Engineer: The target is a cell division protein from Bacteroidota, with this sequence: MPIIHLETLINADKETVFDIARSIDLHQISTAHTNETAVAGKTSGLIELNESVTWEAKHFGIVQRLSSKITEMKSPDYFVDEMVFGAFKSFRHEHIFEANEADTLMTDVFNYVSPLGVLGKLANVLFLNRYVTDLLVQRNKILKEHAERKQGLFNF

The starting minibinder is: DAEFTRRALAAFRAGDERRVARLARGQFRKMLRENRPSGRSRRLAEAVFRGYLRMWLKVAREAKRAQQ

Predicted structure:
């Protein structure tokens, strides 16, 4: 069962980073390279506990839908989203936020099971794990940039 | 299916796109027979498989070029 663990140090306060990380609008911007759009559920604003969103995006040349739900939230410390339906058998994505002086350490723990049995296991080895990791790294880079810009403007 | 995995990896290392496609499609048909996914689940499985096959053929082509 693949587990992706990322740590991102962000020069912004924890409350700012937490809200940026759960913004539907910013998530769509942060994953624009896959043409990802919120098409059902909570389609804008800050997602809350027990809310869900359905995303439509292009992966491997194929337009796909994925729906996830916020199953745990303790603002501003962490939240969890889990797949309702989509191109995984399952996933659980933990978002953890810890203050580090004026910065925030954002930790992502992404735990997934690929579909299609042995075909999914082969996909993981050959390309899928790297692809999902790269998507999360790119998302986190953009979230970091926006959070730091917002913090800088506010801290005049 | 250890045998499928061994054959598939050998085909990838050889850059043999036709064999990769044949082995992958055979395994996918087997999975459909065994699991019998319904309407939306079947369409999702087919879409995911199409994406995986595209990427596997790309990997096989790259492996063949790297040998030259």

Analyst: All structures and binding effects here are computed rather than measured.

Engineer: What does A8M+Y52D do to the binder?

Analyst: Binder A8 grazes target L122, while Y52 rests against target L116, A123, F127 and L128. The mutant ranks far worse and has no reliable pose. Burying a charge among nonpolar residues is the likely problem.

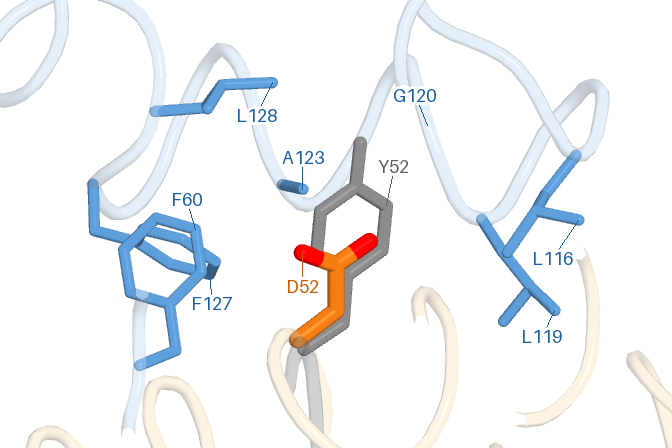
Y52D overlaid on the reference pose near target L116, A123 and F127, with the old side chain gray, the new orange and target residues blue. These views use one predicted model apiece and draw its polar contacts as dashes; some don't hold up in repeat predictions, and the text doesn't count them.

Engineer: And F28G+F49Y?

Analyst: Both phenylalanines touch target L119. The calculation strongly disfavors this pair and cannot place it confidently. Removing one ring and adding a hydroxyl to the other may disrupt a shared hydrophobic pocket.

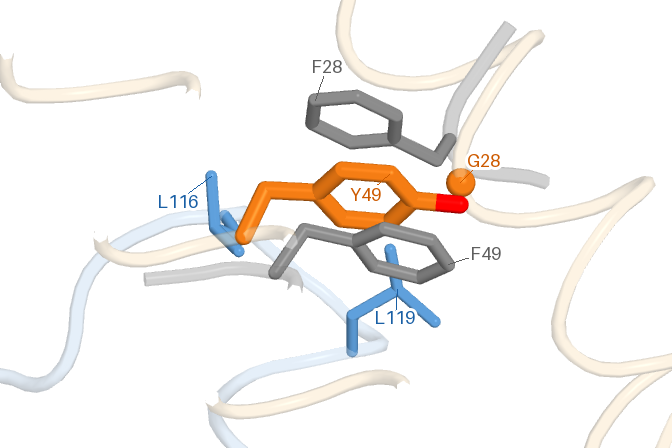
F28G+F49Y overlaid on the reference pose beside target L116 and L119.

Engineer: How about Y52A+W56F?

Analyst: Binder W56, a turn along helix 3 from Y52, covers target L119, L122, A123, L126 and F127. This mutant ranks worse, and its pose changes. A52 only brushes target L119 and F56 misses L126, suggesting that the smaller side chains underfill the site.

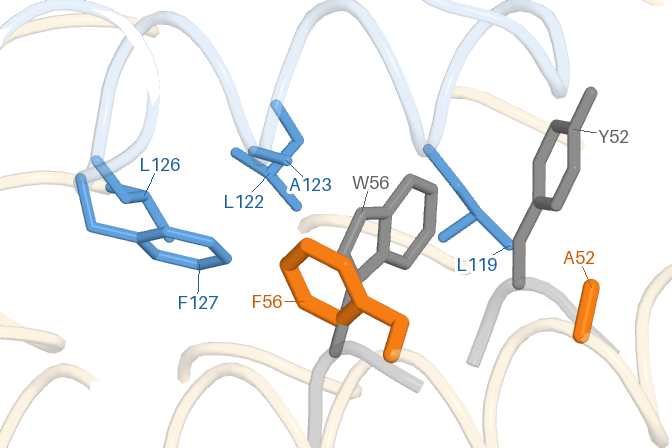
Y52A+W56F near target L119, L122 and F127, with the old binder overlaid on the new pose.

Engineer: What about Q27Y+R40V?

Analyst: Q27 in helix 2 meets target V118 and L119; R40 has no steady partner. The pair is predicted to be strongly deleterious. Y27 keeps both contacts, while binder W56 loses target L122 and L126 and binder Y52 and R54 gain contacts. These mixed shifts offer no clear explanation.

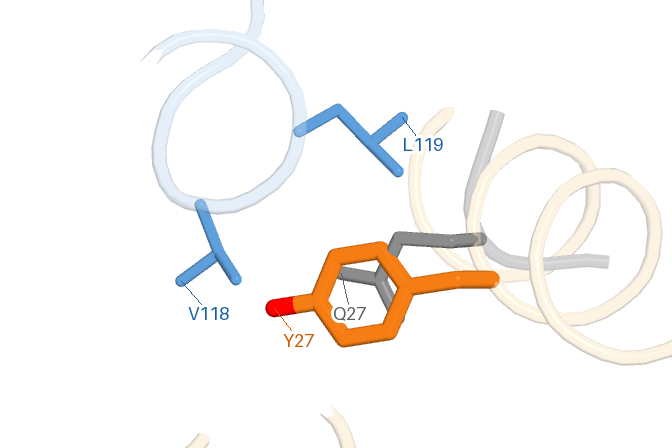
Q27Y beside target V118 and L119.

Engineer: And Q27R+M31W?

Analyst: Binder M31, a turn beyond Q27, lies against target L116. The mutant ranks better and becomes the reference. Both positions keep their partners, though binder W56 loses target L126. Arginine's long stem and tryptophan's broad ring may cover the nonpolar surface more fully, but their contributions cannot be separated.

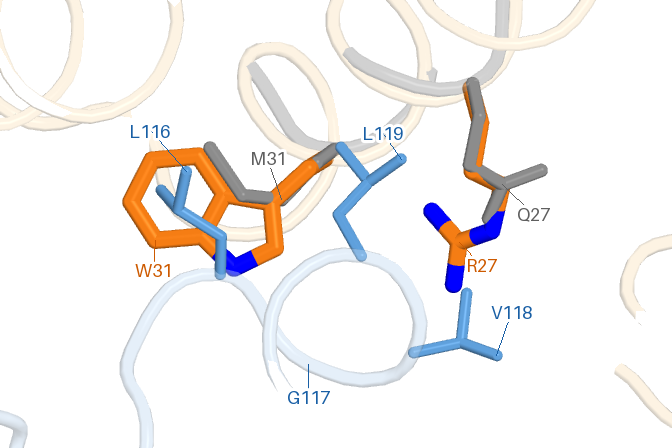
Q27R+M31W beside target L116, V118 and L119.

Engineer: How does L44Q+V59L fare?

Analyst: Binder L44 touches target G86, and V59 makes no lasting contact. The calculation favors the pair, so both edits join the reference. Q44 hydrogen-bonds to the target's R65 backbone and meets F85 and G86, while L59 reaches target L126 and F127. An amide suits an exposed strand backbone and leucine extends farther than valine, so either could help.

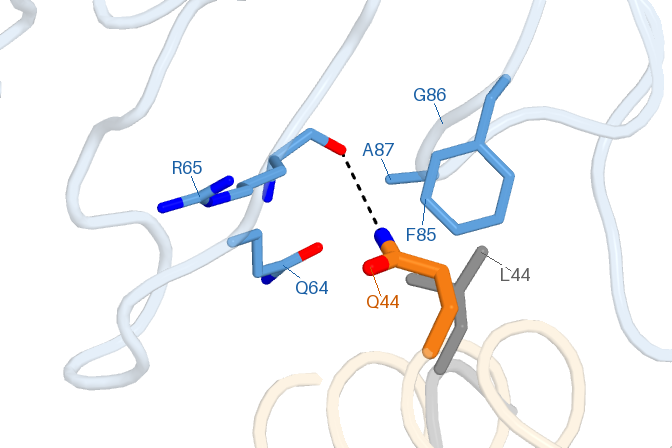
L44Q near target R65, F85 and G86.

Engineer: What happens with F28Y+Y52R?

Analyst: F28 now touches target L116 and L119, and Y52 spans target F60, P115, L116, A123 and F127. The mutant ranks far worse, with no dependable pose. A new hydroxyl and charge probably suit these greasy surroundings poorly.

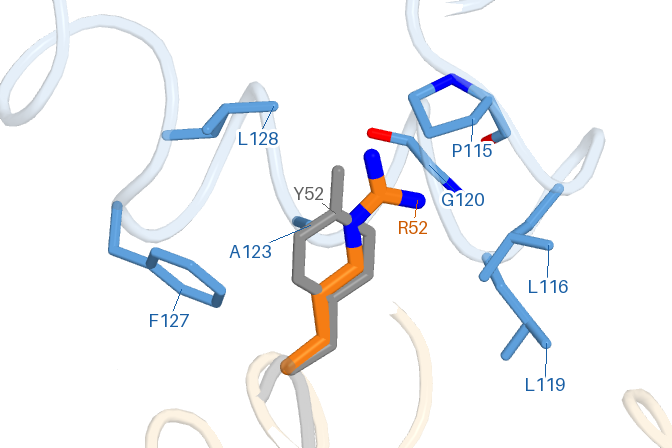
Y52R overlaid on the reference pose near target L116, A123 and F127.

Engineer: And A47L+W56M?

Analyst: A47 skims target I62 and Q64; W56 covers target L119, L122, A123 and F127. The pair is predicted to be about neutral, so the reference stays. L47 settles against target I62, and M56 keeps tryptophan's partners and adds target L126. Binder R27 and F28 lose target L119, perhaps offsetting those gains.

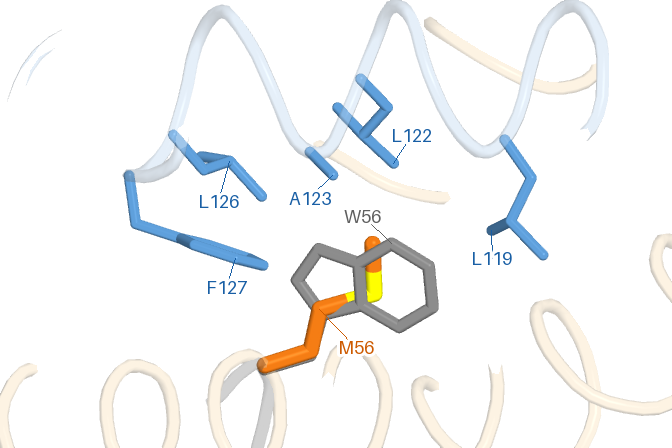
W56M among target L119, L122, L126 and F127.

Engineer: What about F4P+F28R?

Analyst: F4 in helix 1 sits on target V118 and L119, sharing the latter with binder F28. The calculation heavily disfavors this mutant. P4 loses steady contact and R28 only grazes target L119. Lost aromatic packing is a plausible cause, and proline may also disturb the helix.

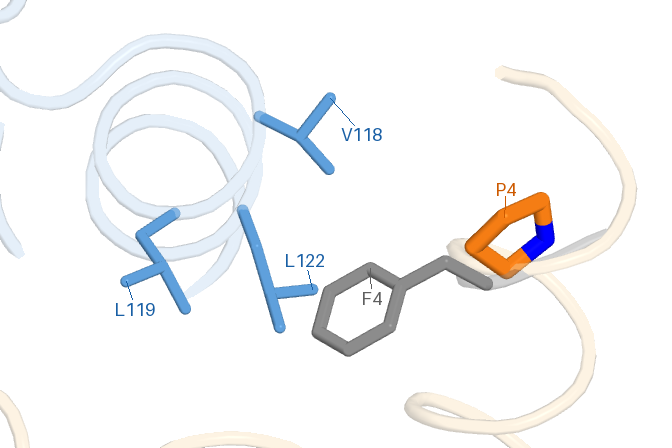
F4P near target V118, L119 and L122.

Engineer: How about F4L+L59Y?

Analyst: F4 covers target V118 and L119, and L59 covers target L126 and F127. This ranks worse. L4 hardly reaches target V118, Y59 keeps only F127, and binder L9 loses target L122. Shape seems to matter as well as hydrophobicity.

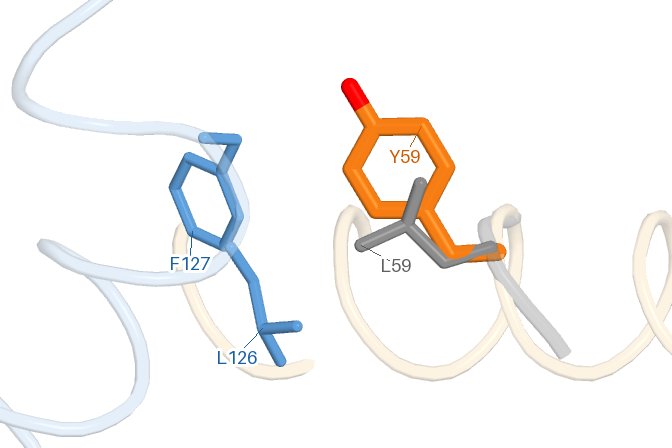
L59Y beside target L126 and F127.

Engineer: And Q44L+L59S?

Analyst: Q44 bonds to the target's R65 backbone, while L59 lies on target L126 and F127. The predicted effect is strongly deleterious. L44 retains only target G86, and S59 has no stable contact. Losing both the hydrogen bond and the nonpolar packing probably accounts for it.

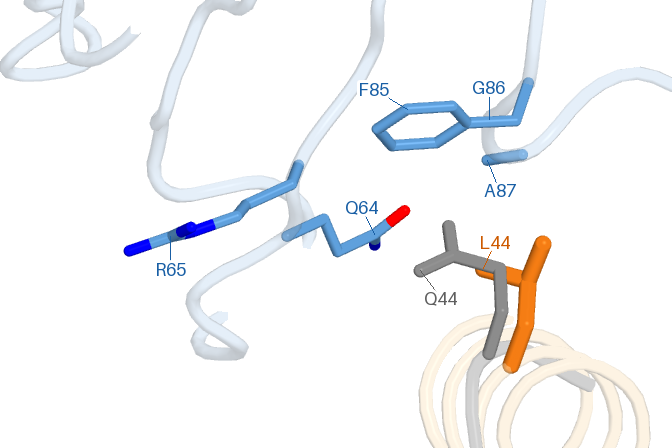
Q44L near target R65, F85 and G86.

Engineer: What does R27V+W31F do?

Analyst: R27 lies along target V118 and L119, and W31 against target L116. The calculation disfavors the pair. V27 loses target V118, while F31 still meets L116. The smaller side chains likely bury less surface.

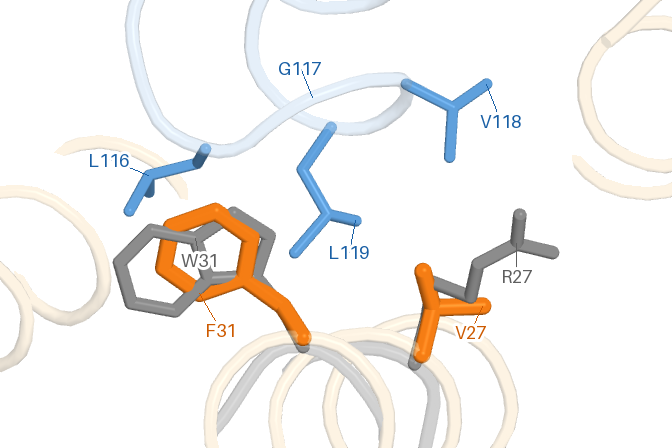
R27V+W31F beside target L116, V118 and L119.

Engineer: And R54Y+M55F?

Analyst: R54 hydrogen-bonds to the target's F60 backbone and touches I62; M55 meets target F60 and F127. The mutant ranks much worse. Y54 leans on target F60 without that bond, and F55 adds target Y131. The extra contact apparently cannot offset the missing bond and reduced packing at binder Q44 and Y52.

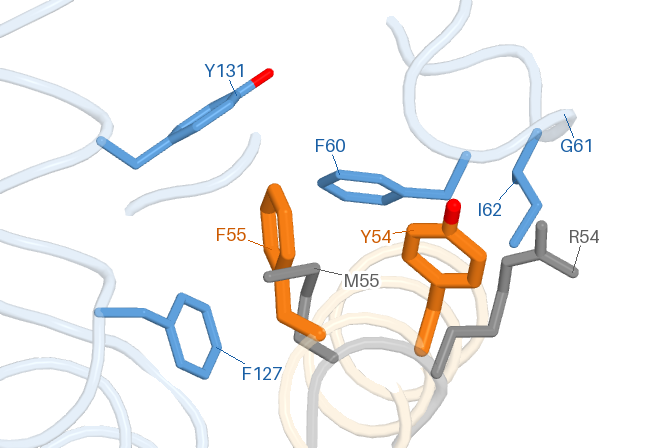
R54Y+M55F near target F60, I62, F127 and Y131.

Engineer: How does V48I+G51K fare?

Analyst: V48 nestles against target A87 and L116, and G51 lightly touches target F60 and I62. This is strongly disfavored, and no trustworthy pose emerges. Added bulk may crowd a closely fitting stretch of helix 3.

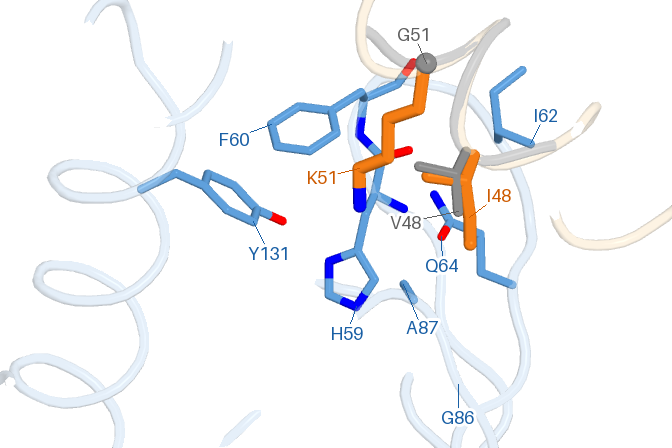
V48I+G51K overlaid on the reference pose near target F60, I62 and A87.

Engineer: What about D1Q+W31V?

Analyst: D1 contacts target V118, and W31 contacts target L116. The pair ranks worse. Q1 only brushes its partner, while V31 keeps its own. Valine may cover less than tryptophan, though the terminal edit could also contribute.

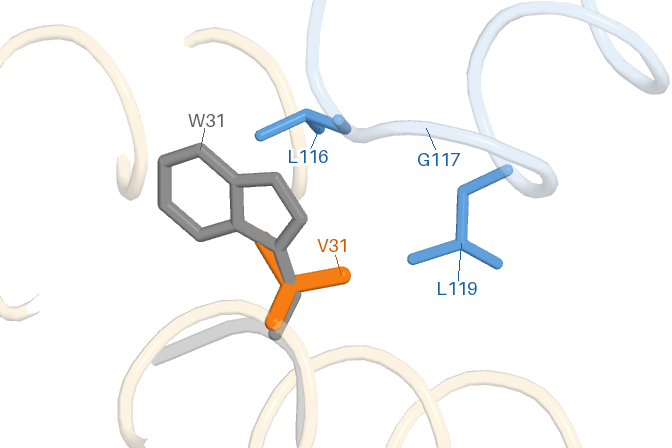
W31V beside target L116, G117 and L119.

Engineer: And F4G+R54E?

Analyst: F4 rests on target V118 and L119, and R54 engages target F60 and I62. The mutant is predicted to be highly deleterious. G4 has no steady contact, and E54 scarcely meets target F60. Both may matter: glycine has no side chain to pack, and glutamate cannot replace arginine as a hydrogen-bond donor.

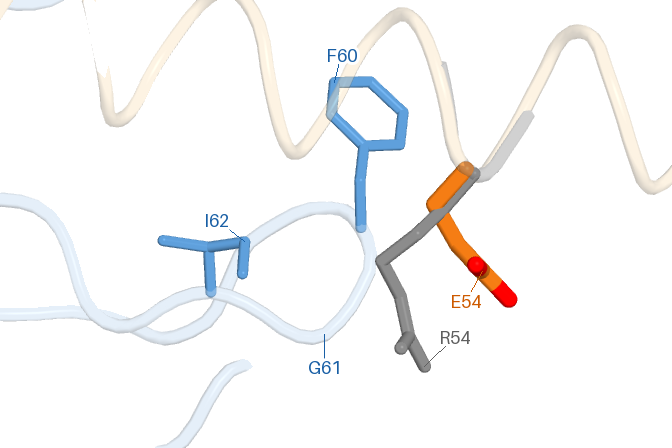
R54E near target F60, G61 and I62.

Engineer: What happens with V48T+M55G?

Analyst: V48 touches target A87 and L116; M55 touches target F60 and F127. This ranks far worse. T48 loses target A87, and G55 only skims methionine's partners. A polar group and a cavity likely both weaken the modelled packing.

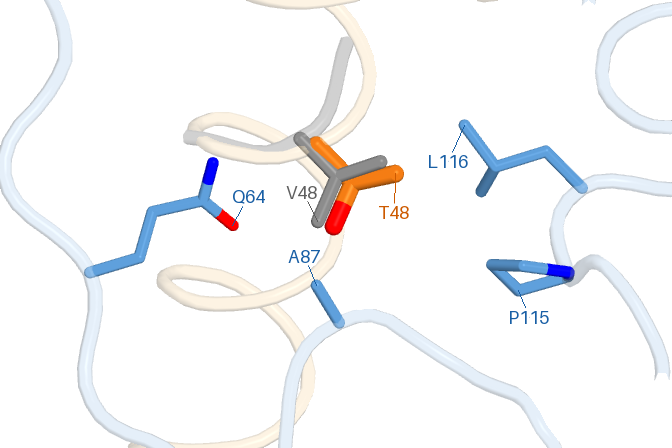
V48T near target A87, P115 and L116.

Engineer: How about R27W+Y52L?

Analyst: R27 meets target V118 and L119, while Y52 bridges target F60, P115, L116, A123 and F127. The calculation strongly disfavors the pair. W27 adds target L116 and G117, but L52 loses target P115 and L116. Leucine may be too short for this pocket, although aromatic edits at binder position 27 also appear only in poorly ranked mutants.

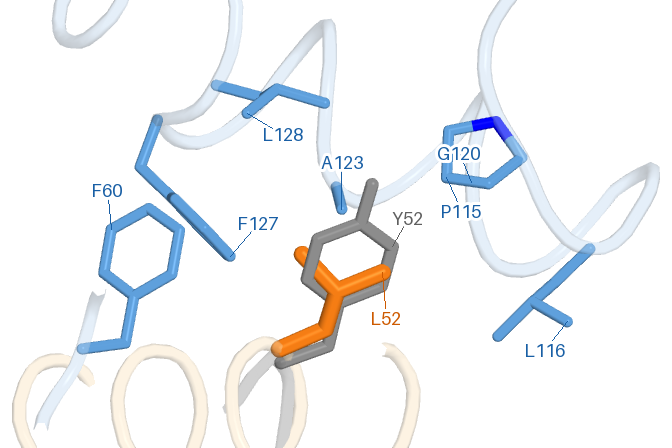
Y52L among target F60, P115, L116 and F127.

Engineer: And F49M+G51Y?

Analyst: F49 contacts target L119, and G51 sits close to target F60 and I62. The mutant ranks far worse. M49 switches to target L116, and Y51 meets target F60, Q64 and F127. Binder Q44 and R50 lose packing, suggesting that the new ring displaces helix 3.

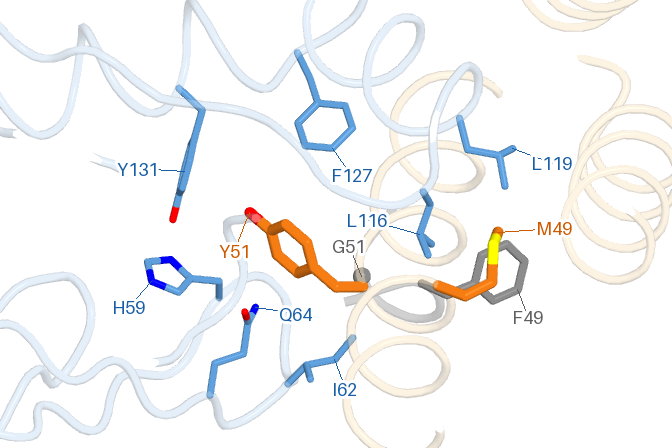
F49M+G51Y near target Q64, L116, L119 and F127.

Engineer: Which design ranks best overall?

Analyst: The reference carrying Q27R+M31W+L44Q+V59L ranks far better than the start and has a confidently predicted interface. Its sequence is: DAEFTRRALAAFRAGDERRVARLARGRFRKWLRENRPSGRSRRQAEAVFRGYLRMWLKLAREAKRAQQ

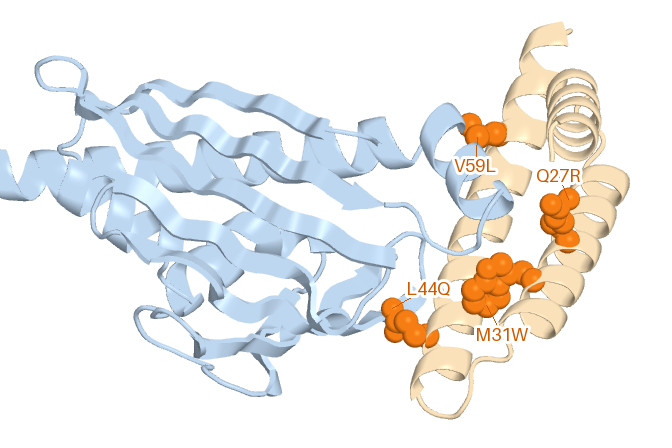
The whole final complex, with the target pale blue, the binder pale orange and the side chains of Q27R+M31W+L44Q+V59L as orange spheres.

Engineer: What does this target want from a binder?

Analyst: The predictions favor broad nonpolar coverage of the target from L116 to F127, plus F60. On binder helix 3, that means aromatic Y52 at the centre, supported by V48, F49, M55, L59 and a large hydrophobe at 56, where methionine appears tolerated. From the other helices, F4, F28, W31 and long-stemmed R27 surround target L116, V118 and L119. At the edge, the favored design uses hydrogen-bonding side chains, Q44 and R54, to reach the target backbone at R65 and F60.

The calculation disfavors charged or smaller residues at binder positions 28 and 52, trimming the other nonpolar anchors, losing the backbone bonds, and adding bulk at G51. Because the edits come in pairs, each single-position preference remains an inference.